Substitutions in a nanobody designed against YhbY

Target, the ribosome assembly RNA-binding protein YhbY from Peptoniphilaceae: MITGKQRAQLKRLSHGMKPLMQIGKNGITPGVIEQIDKLLEDHELVKIALLQNTAVELNEAAQILTEALDAEFVQGIGSKLTLYRPAKEDPVIVLE

Starting nanobody: QLQLVESGGGLVQAGGSLRLSCTASGRVKYMGWFRQGPGKEREFVALIFWNSGRTYYADSVKGRFTISRDNAKNTLYLQMNSLKSEDTAVYYCAAYADRGSDDEGLGYWGKGTRVTVSS

Predicted structure:
């Protein structure tokens, strides 16, 4: 698990990032998890928007996605969820 | 490729019960149930993480439906009690396979099993 210092670093890096994906009324389907898995491998740090009509609350989405993807929770503010997972090949983000 | 085989659907009167089953052909990280009612889009019902046993439910089914698994049979269950006409739908089993270095695809759907709740 990341430390509080590392999470603060990731929060700062995520500032101003646009969401790369949205979760809507169908919730967290296997396809949604597969898409986020690819985004994490490609970008390591991913911001996700939960649309107003989503079937899951932000805290539930964070719990489901971190467990399903072996990812770290970085931040949840409003309708935005930020996750981190280092790429298997040539990770770019170096944690403090 | 992971295969999912559902069973247990049928016709039932309001207030009744049904139990759905879904057998997976391989290892899974989580499994769940989704449903699609007439003229509606597919919606989440419940899911269970295979190793931890942690469960999540849609608000519309909390207290009436119970998701469970049998590790030995590699089988997912959905016990549906106090059924309402609004529960009428095709119920789909869904699974997320363990991520491996060489595994194809991560998300899988069954063909669905129909549940009809008459009033």
């Amino acid at each position: 698990m990341i430390t509080g210092k590392q999470r603060a670093q990731l929060k700062r890096l995520s500032h101003g990032m646009k969401p790369l994906m949205q979760i809507g009324k169908n919730g967290i389907t296997p396809g949604v998890i597969e898409q986020i898995d690819k985004l994490l491998e490609d970008h390591e740090l991913v911001k996700i928007a939960l649309l107003q009509n989503t079937a899951v609350e932000l805290n539930e989405a964070a719990q489901i996605l971190t467990e399903a993807l072996d990812a770290e929770f970085v931040q949840g503010i409003g309708s935005k969820l930020t996750l981190y997972r280092p790429a298997k090949e040539d990770p770019v983000i170096v944690l403090e | 490729q992971l295969q999912l085989v559902e069973s247990g659907g049928g016709l039932v009167q309001a207030g009744g019960s049904l139990r759905l089953s879904c057998t997976a052909s391989g290892r899974v990280k989580y499994m769940g149930w989704f449903r699609q009612g007439p003229g509606k889009e597919r919606e989440f019902v419940a899911l269970i993480f295979w190793n931890s046993g942690r469960t999540y439910y849609a608000d519309s089914v909390k207290g009436r439906f119970t998701i469970s698994r049998d590790n030995a049979k590699n089988t997912l269950y959905l016990q549906m009690n106090s059924l309402k006409s609004e529960d009428t739908a095709v119920y789909y089993c869904a699974a997320y396979a363990d991520r491996g270095s060489d595994d194809e695809g991560l998300g899988y759907w069954g063909k669905g099993t129909r549940v009809t709740v008459s009033s």

The site comprised two helical stretches of the target, P30 to D37 and E60 to L69, and nearby loops. Target P30, I33, I64 and A68 offered a nonpolar surface, accompanied by the acidic E34, D37, E67 and D70. Numbering ran sequentially along each chain, with no antibody scheme. All structures and outcomes were computed, and none was confirmed by experiment. Each substitution was made in the reference, the best design up to that point.

In round 1, binder K29→G was predicted to hold the target more weakly. The lysine had formed a salt bridge with target D70, rested against A68 and hydrogen-bonded to the backbone of E67 and A68. Glycine has no side chain to do this, and the variant found no reliable pose.

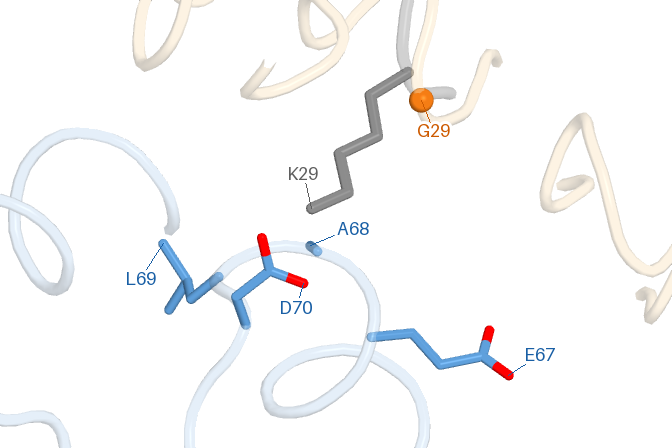
K29→G near target E67 to D70, with the old side chain in gray, the new residue in orange and the target in blue. Dashes in these pictures mark polar contacts in a single prediction; the text follows the consensus of the predictions, so the two can differ.

Round 2 examined binder A94→M, and the result was a loss in predicted binding. Alanine had sat against target P30. The variant could not be placed with confidence, perhaps because methionine needed more room.

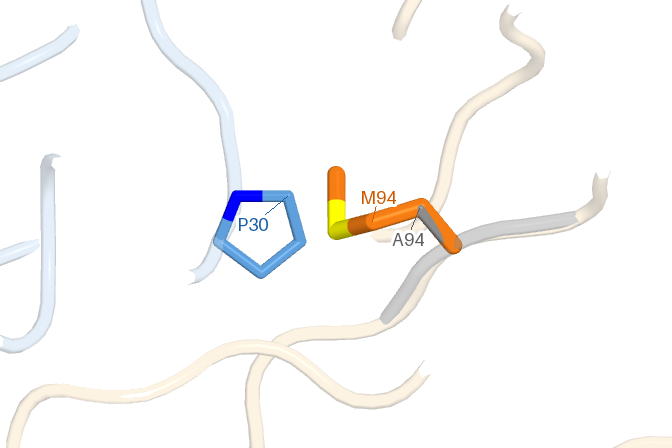
A94→M laid onto the earlier pose, beside target P30.

In round 3, binder R54→N was evaluated for binding, and the computed call was favorable. A salt bridge with target E67 became a hydrogen bond. Binder R99 also lost its salt bridge with target D37 and its closeness to the like-charged R85 and K88, so the gain may have been indirect. The variant became the reference.

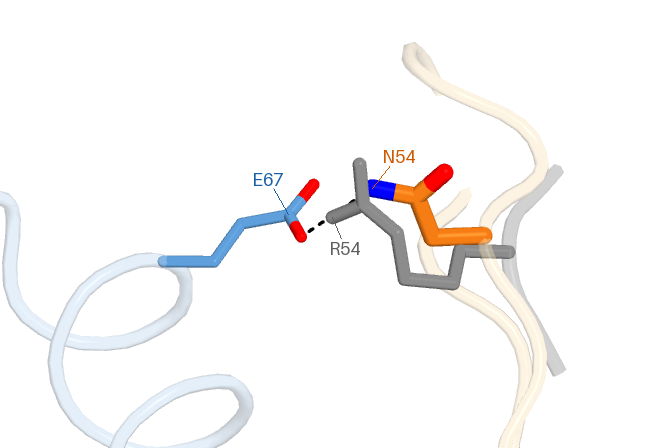
R54→N beside target E67.

Engineered into the reference in round 4, binder F49→Y greatly loosened modelled binding. Phenylalanine had lain across target I64, E67 and A68, whereas the variant had no dependable pose. The added hydroxyl probably suited this largely nonpolar contact poorly.

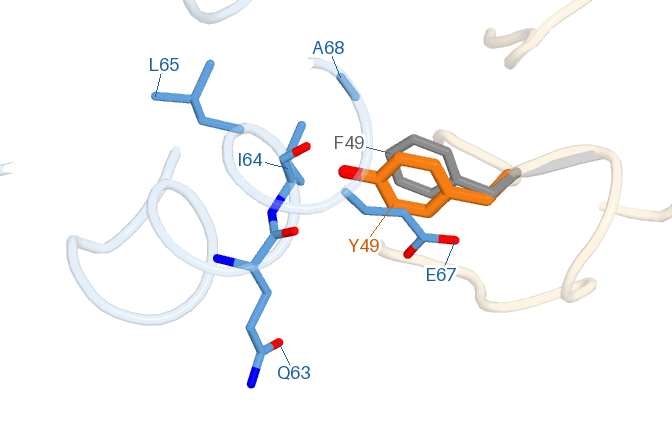
F49→Y laid onto the earlier pose, near target I64, E67 and A68.

Once binder Y30→M was in the sequence, in round 5, predicted affinity was much higher. Both side chains touched target I33, but binder F34 now also reached target I28, and binder E104 met target K38. The slimmer, flexible methionine may have let the surfaces settle together. It was carried forward with N54.

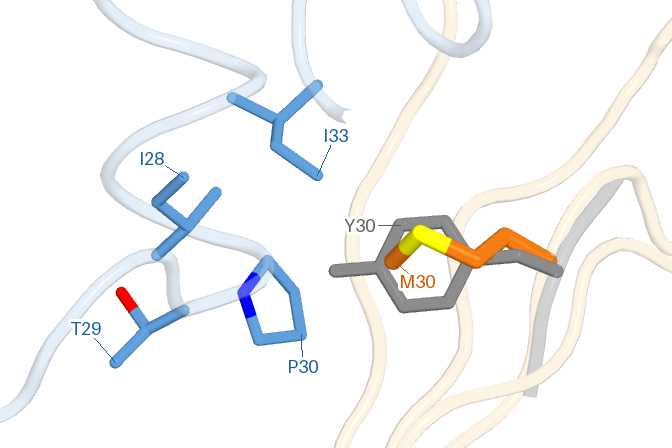
Y30→M among target I28, T29, P30 and I33.

In round 6, binder A95→E was predicted to be strongly detrimental to binding. Alanine had only grazed target P30, yet the variant lacked a credible pose. So faint a contact did not explain the loss, though a larger, charged residue might have disturbed the nanobody's own packing.

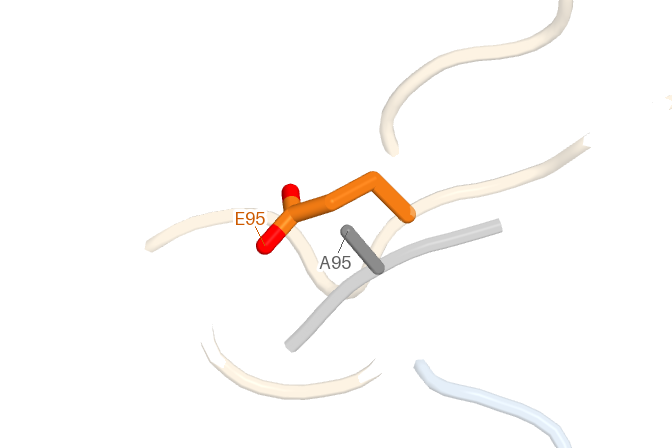
A95→E, with no target residue near enough to draw.

With the binder reversion N54→R in round 7, the target was expected to be held more weakly. Arginine hydrogen-bonded to target Q63 where asparagine had bonded to E67, and binder E104 left target K38. A restored salt bridge from binder R99 to target D37 and a backbone hydrogen bond from binder L106 to target E34 apparently did not compensate.

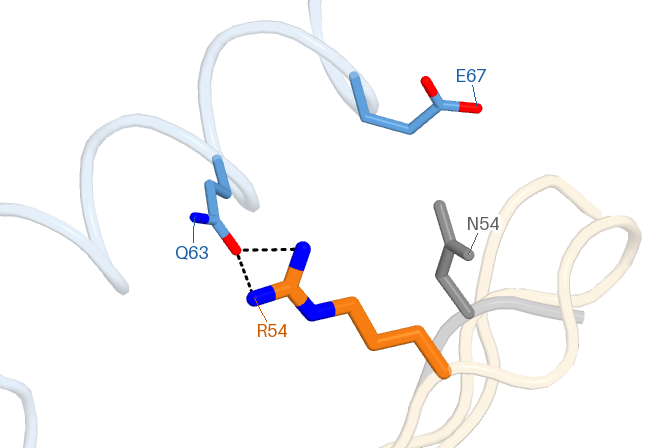
N54→R beside target Q63 and E67.

Round 8 examined binder E104→K, and the result was a large loss in computed binding. Glutamate had leaned on target K38 while lying near the like-charged D37. Lysine might have paired with that aspartate, but it made no lasting contact. The pose shifted, moving binder M30 from target I33 to E67 and A68, and lifting binder F34 off target P30.

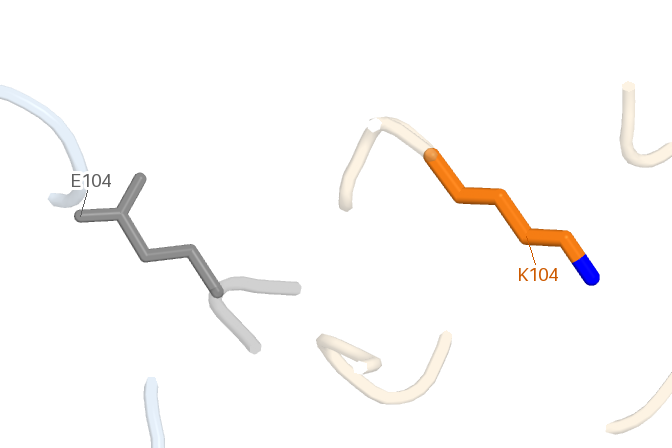
E104→K with the old binder laid onto the new pose and no target residue near enough to draw.

In round 9, binder Y96→I was evaluated, and the predicted effect on binding was favorable. Tyrosine had touched target I33 and E34 and hydrogen-bonded to D37, while isoleucine lay against P30 and I33. Binder R99 regained its salt bridge with target D37, near R85 and K88. The compact nonpolar fit seemed to outweigh losses elsewhere: the hydrogen bond from binder K29 to target A68, and the contacts of binder F34 and F44 with target I28 and A55, respectively. I96 joined M30 and N54 in the reference.

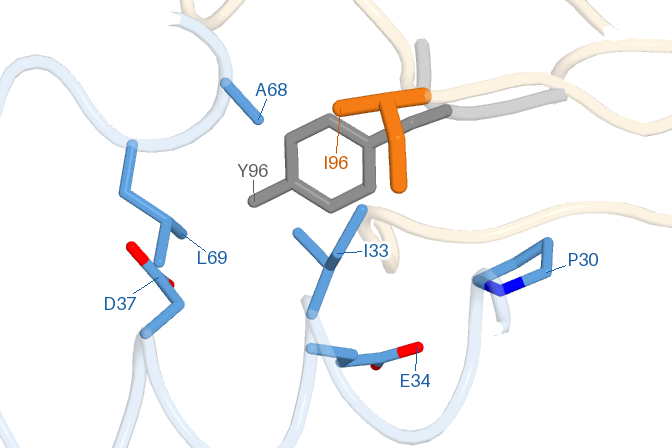
Y96→I among target P30, I33, E34 and D37.

Introduced in round 10, binder M30→V loosened modelled binding. Valine touched target A68 instead of I33, and binder R99 lost its pairing with target D37. The short, branched side chain probably lacked the reach of methionine.

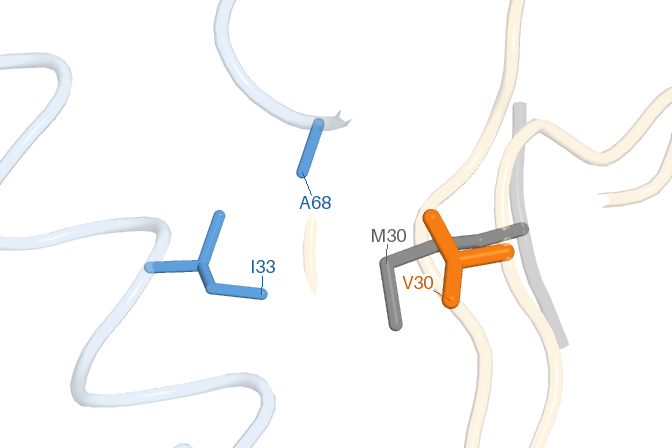
M30→V near target I33 and A68.

Once binder F49→H was in place, in round 11, predicted affinity was much lower. Histidine kept the contact with target E67 but gave up I64 and A68, and binder M30 moved onto those two from target I33. Binder S52 lost its hydrogen bond to target E67, while binder Y56 switched its own from target Q63 to E67. A smaller, more polar ring appeared unable to cover this patch.

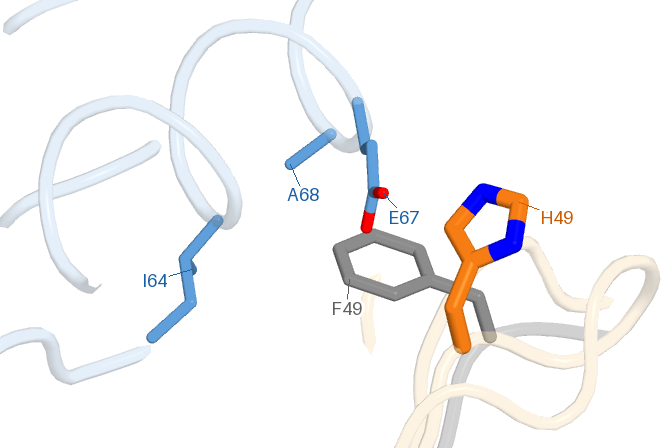
F49→H near target I64, E67 and A68.

In round 12, binder I96→M was computed to be detrimental to binding. Methionine retained target I33 but traded P30 for A68, and binder R99 parted from target D37. Binder K29 recovered its hydrogen bond to target A68 and binder F44 met target V56, but these seemed worth less than the contacts lost.

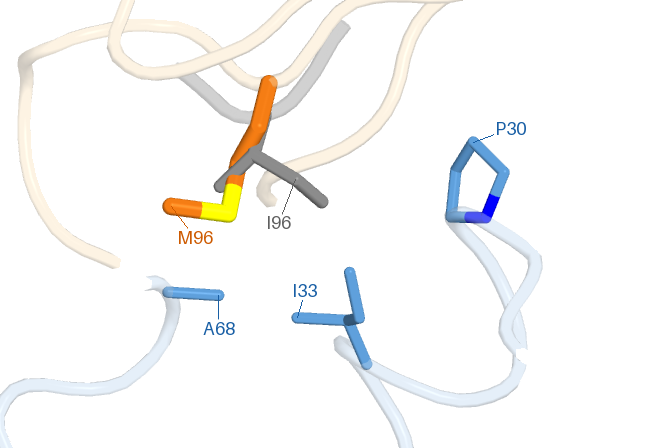
I96→M among target P30, I33 and A68.

With binder L106→F in round 13, the target was predicted to be held far more weakly. Leucine had rested on target E34 and D37. No trustworthy pose emerged with phenylalanine, suggesting that its rigid ring did not fit against the helix.

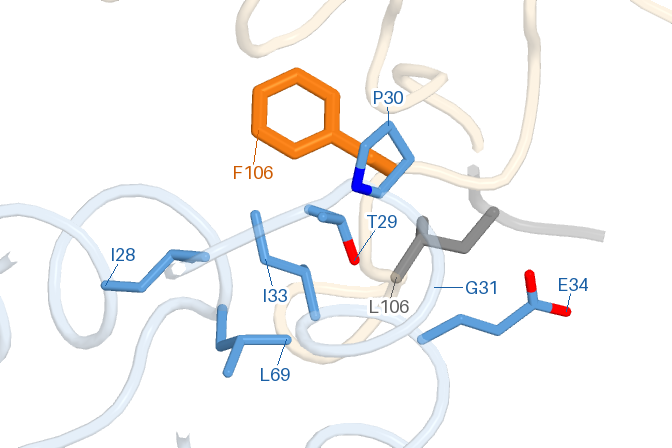
L106→F laid onto the earlier pose, near target P30, I33 and E34.

Round 14 examined binder L106→W, and the result was a large loss in predicted binding. Leucine's contacts with target E34 and D37 again gave way to an uncertain placement. Both aromatic variants pointed to limited space here.

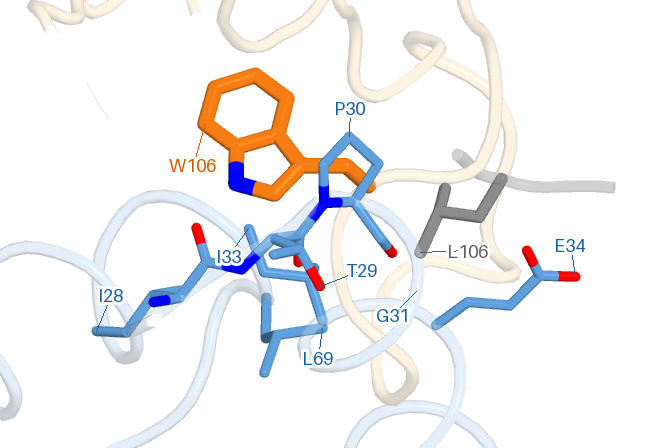
L106→W laid onto the earlier pose, near target P30, I33 and E34.

In round 15, binder N54→R was evaluated again, now alongside I96, and the computed call was neutral. The hydrogen bond to target E67 became a salt bridge, with no other contact changed. Asparagine's earlier advantage thus seemed to depend on the surrounding sequence. The reference kept N54.

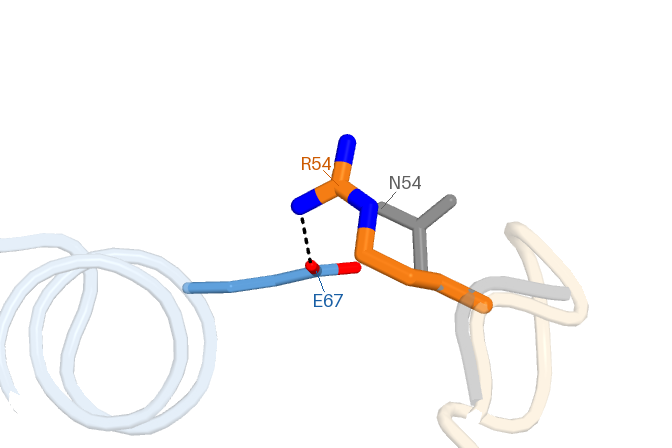
N54→R beside target E67.

Engineered into the reference in round 16, binder G107→D sharply loosened predicted binding. The glycine backbone had hydrogen-bonded to target E34, and the variant could not be reliably positioned. Aspartate plausibly crowded this close approach and repelled the glutamate.

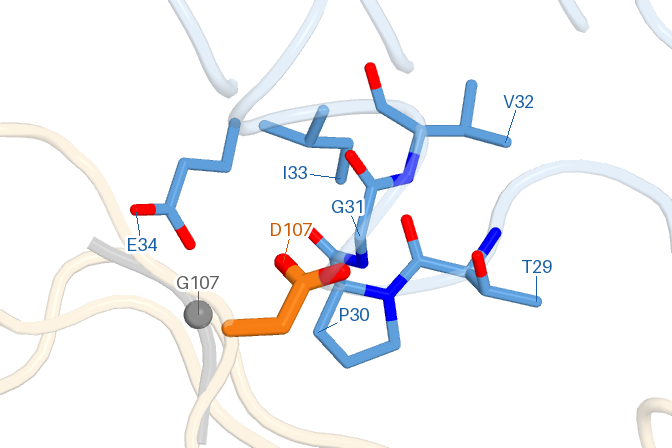
G107→D laid onto the earlier pose, near target T29 to E34.

Once binder F49→Y was in the updated sequence, in round 17, modelled affinity was much lower. This time a pose emerged, in which tyrosine touched target I64 and E67 and hydrogen-bonded to the I64 backbone, but no longer met A68. Binder S52 and N54 lost their hydrogen bonds to target E67, and binder M30 left target I33. Accommodating the hydroxyl appeared to displace the neighboring contacts.

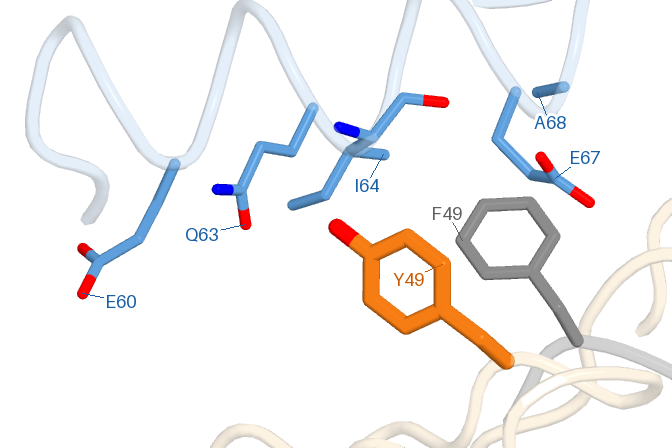
F49→Y near target Q63, I64, E67 and A68.

In round 18, binder F49→R was predicted to be strongly detrimental to binding. The ring's contacts with target I64, E67 and A68 were replaced by no convincing pose. Any attraction to target E67 presumably could not repay the lost nonpolar packing.

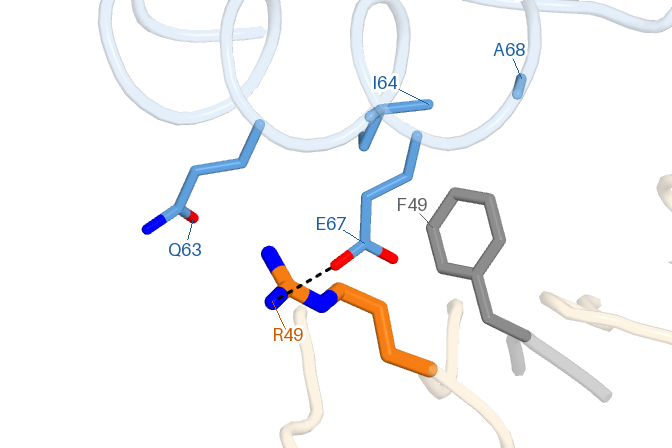
F49→R laid onto the earlier pose, near target Q63, I64, E67 and A68.

The best design of the series carried Y30→M, R54→N and Y96→I. It ranked far above the start in predicted binding, and its interface was modelled with confidence.

Final nanobody: QLQLVESGGGLVQAGGSLRLSCTASGRVKMMGWFRQGPGKEREFVALIFWNSGNTYYADSVKGRFTISRDNAKNTLYLQMNSLKSEDTAVYYCAAIADRGSDDEGLGYWGKGTRVTVSS

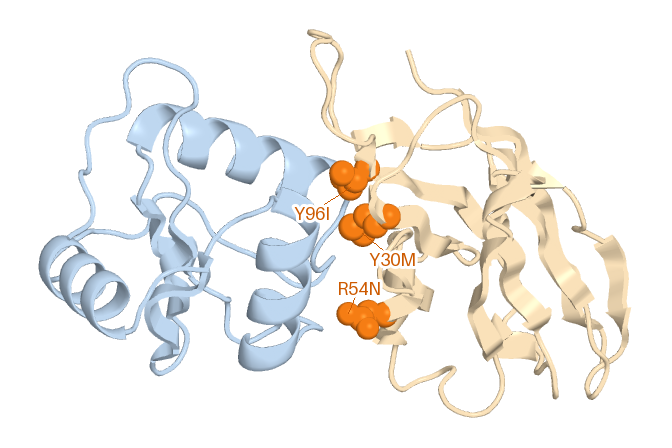
The whole final complex, with the target in pale blue, the binder in pale orange and the side chains that differ from the start as orange spheres.

Overall, the predictions favored a binder with closely sized nonpolar side chains on both target helices. Binder F49 covered target I64, E67 and A68, and far outranked tyrosine, histidine and arginine. Against target I33, binder position 30 preferred methionine to tyrosine or valine. Binder position 96 preferred isoleucine, which spanned target P30 and I33, to tyrosine or methionine.

Around this core, the favored design gave the target's acids polar partners. Binder K29 paired with target D70, binder R99 with target D37, and the backbone of binder G107 with target E34. Binder S52 and N54 hydrogen-bonded to target E67, although arginine served about as well at position 54 in the final background. The predictions favored keeping binder A94, A95 and G107 small and uncharged, and weighed against aromatic bulk in place of L106, charge reversal at E104, removal of the K29 side chain and polar replacements for F49.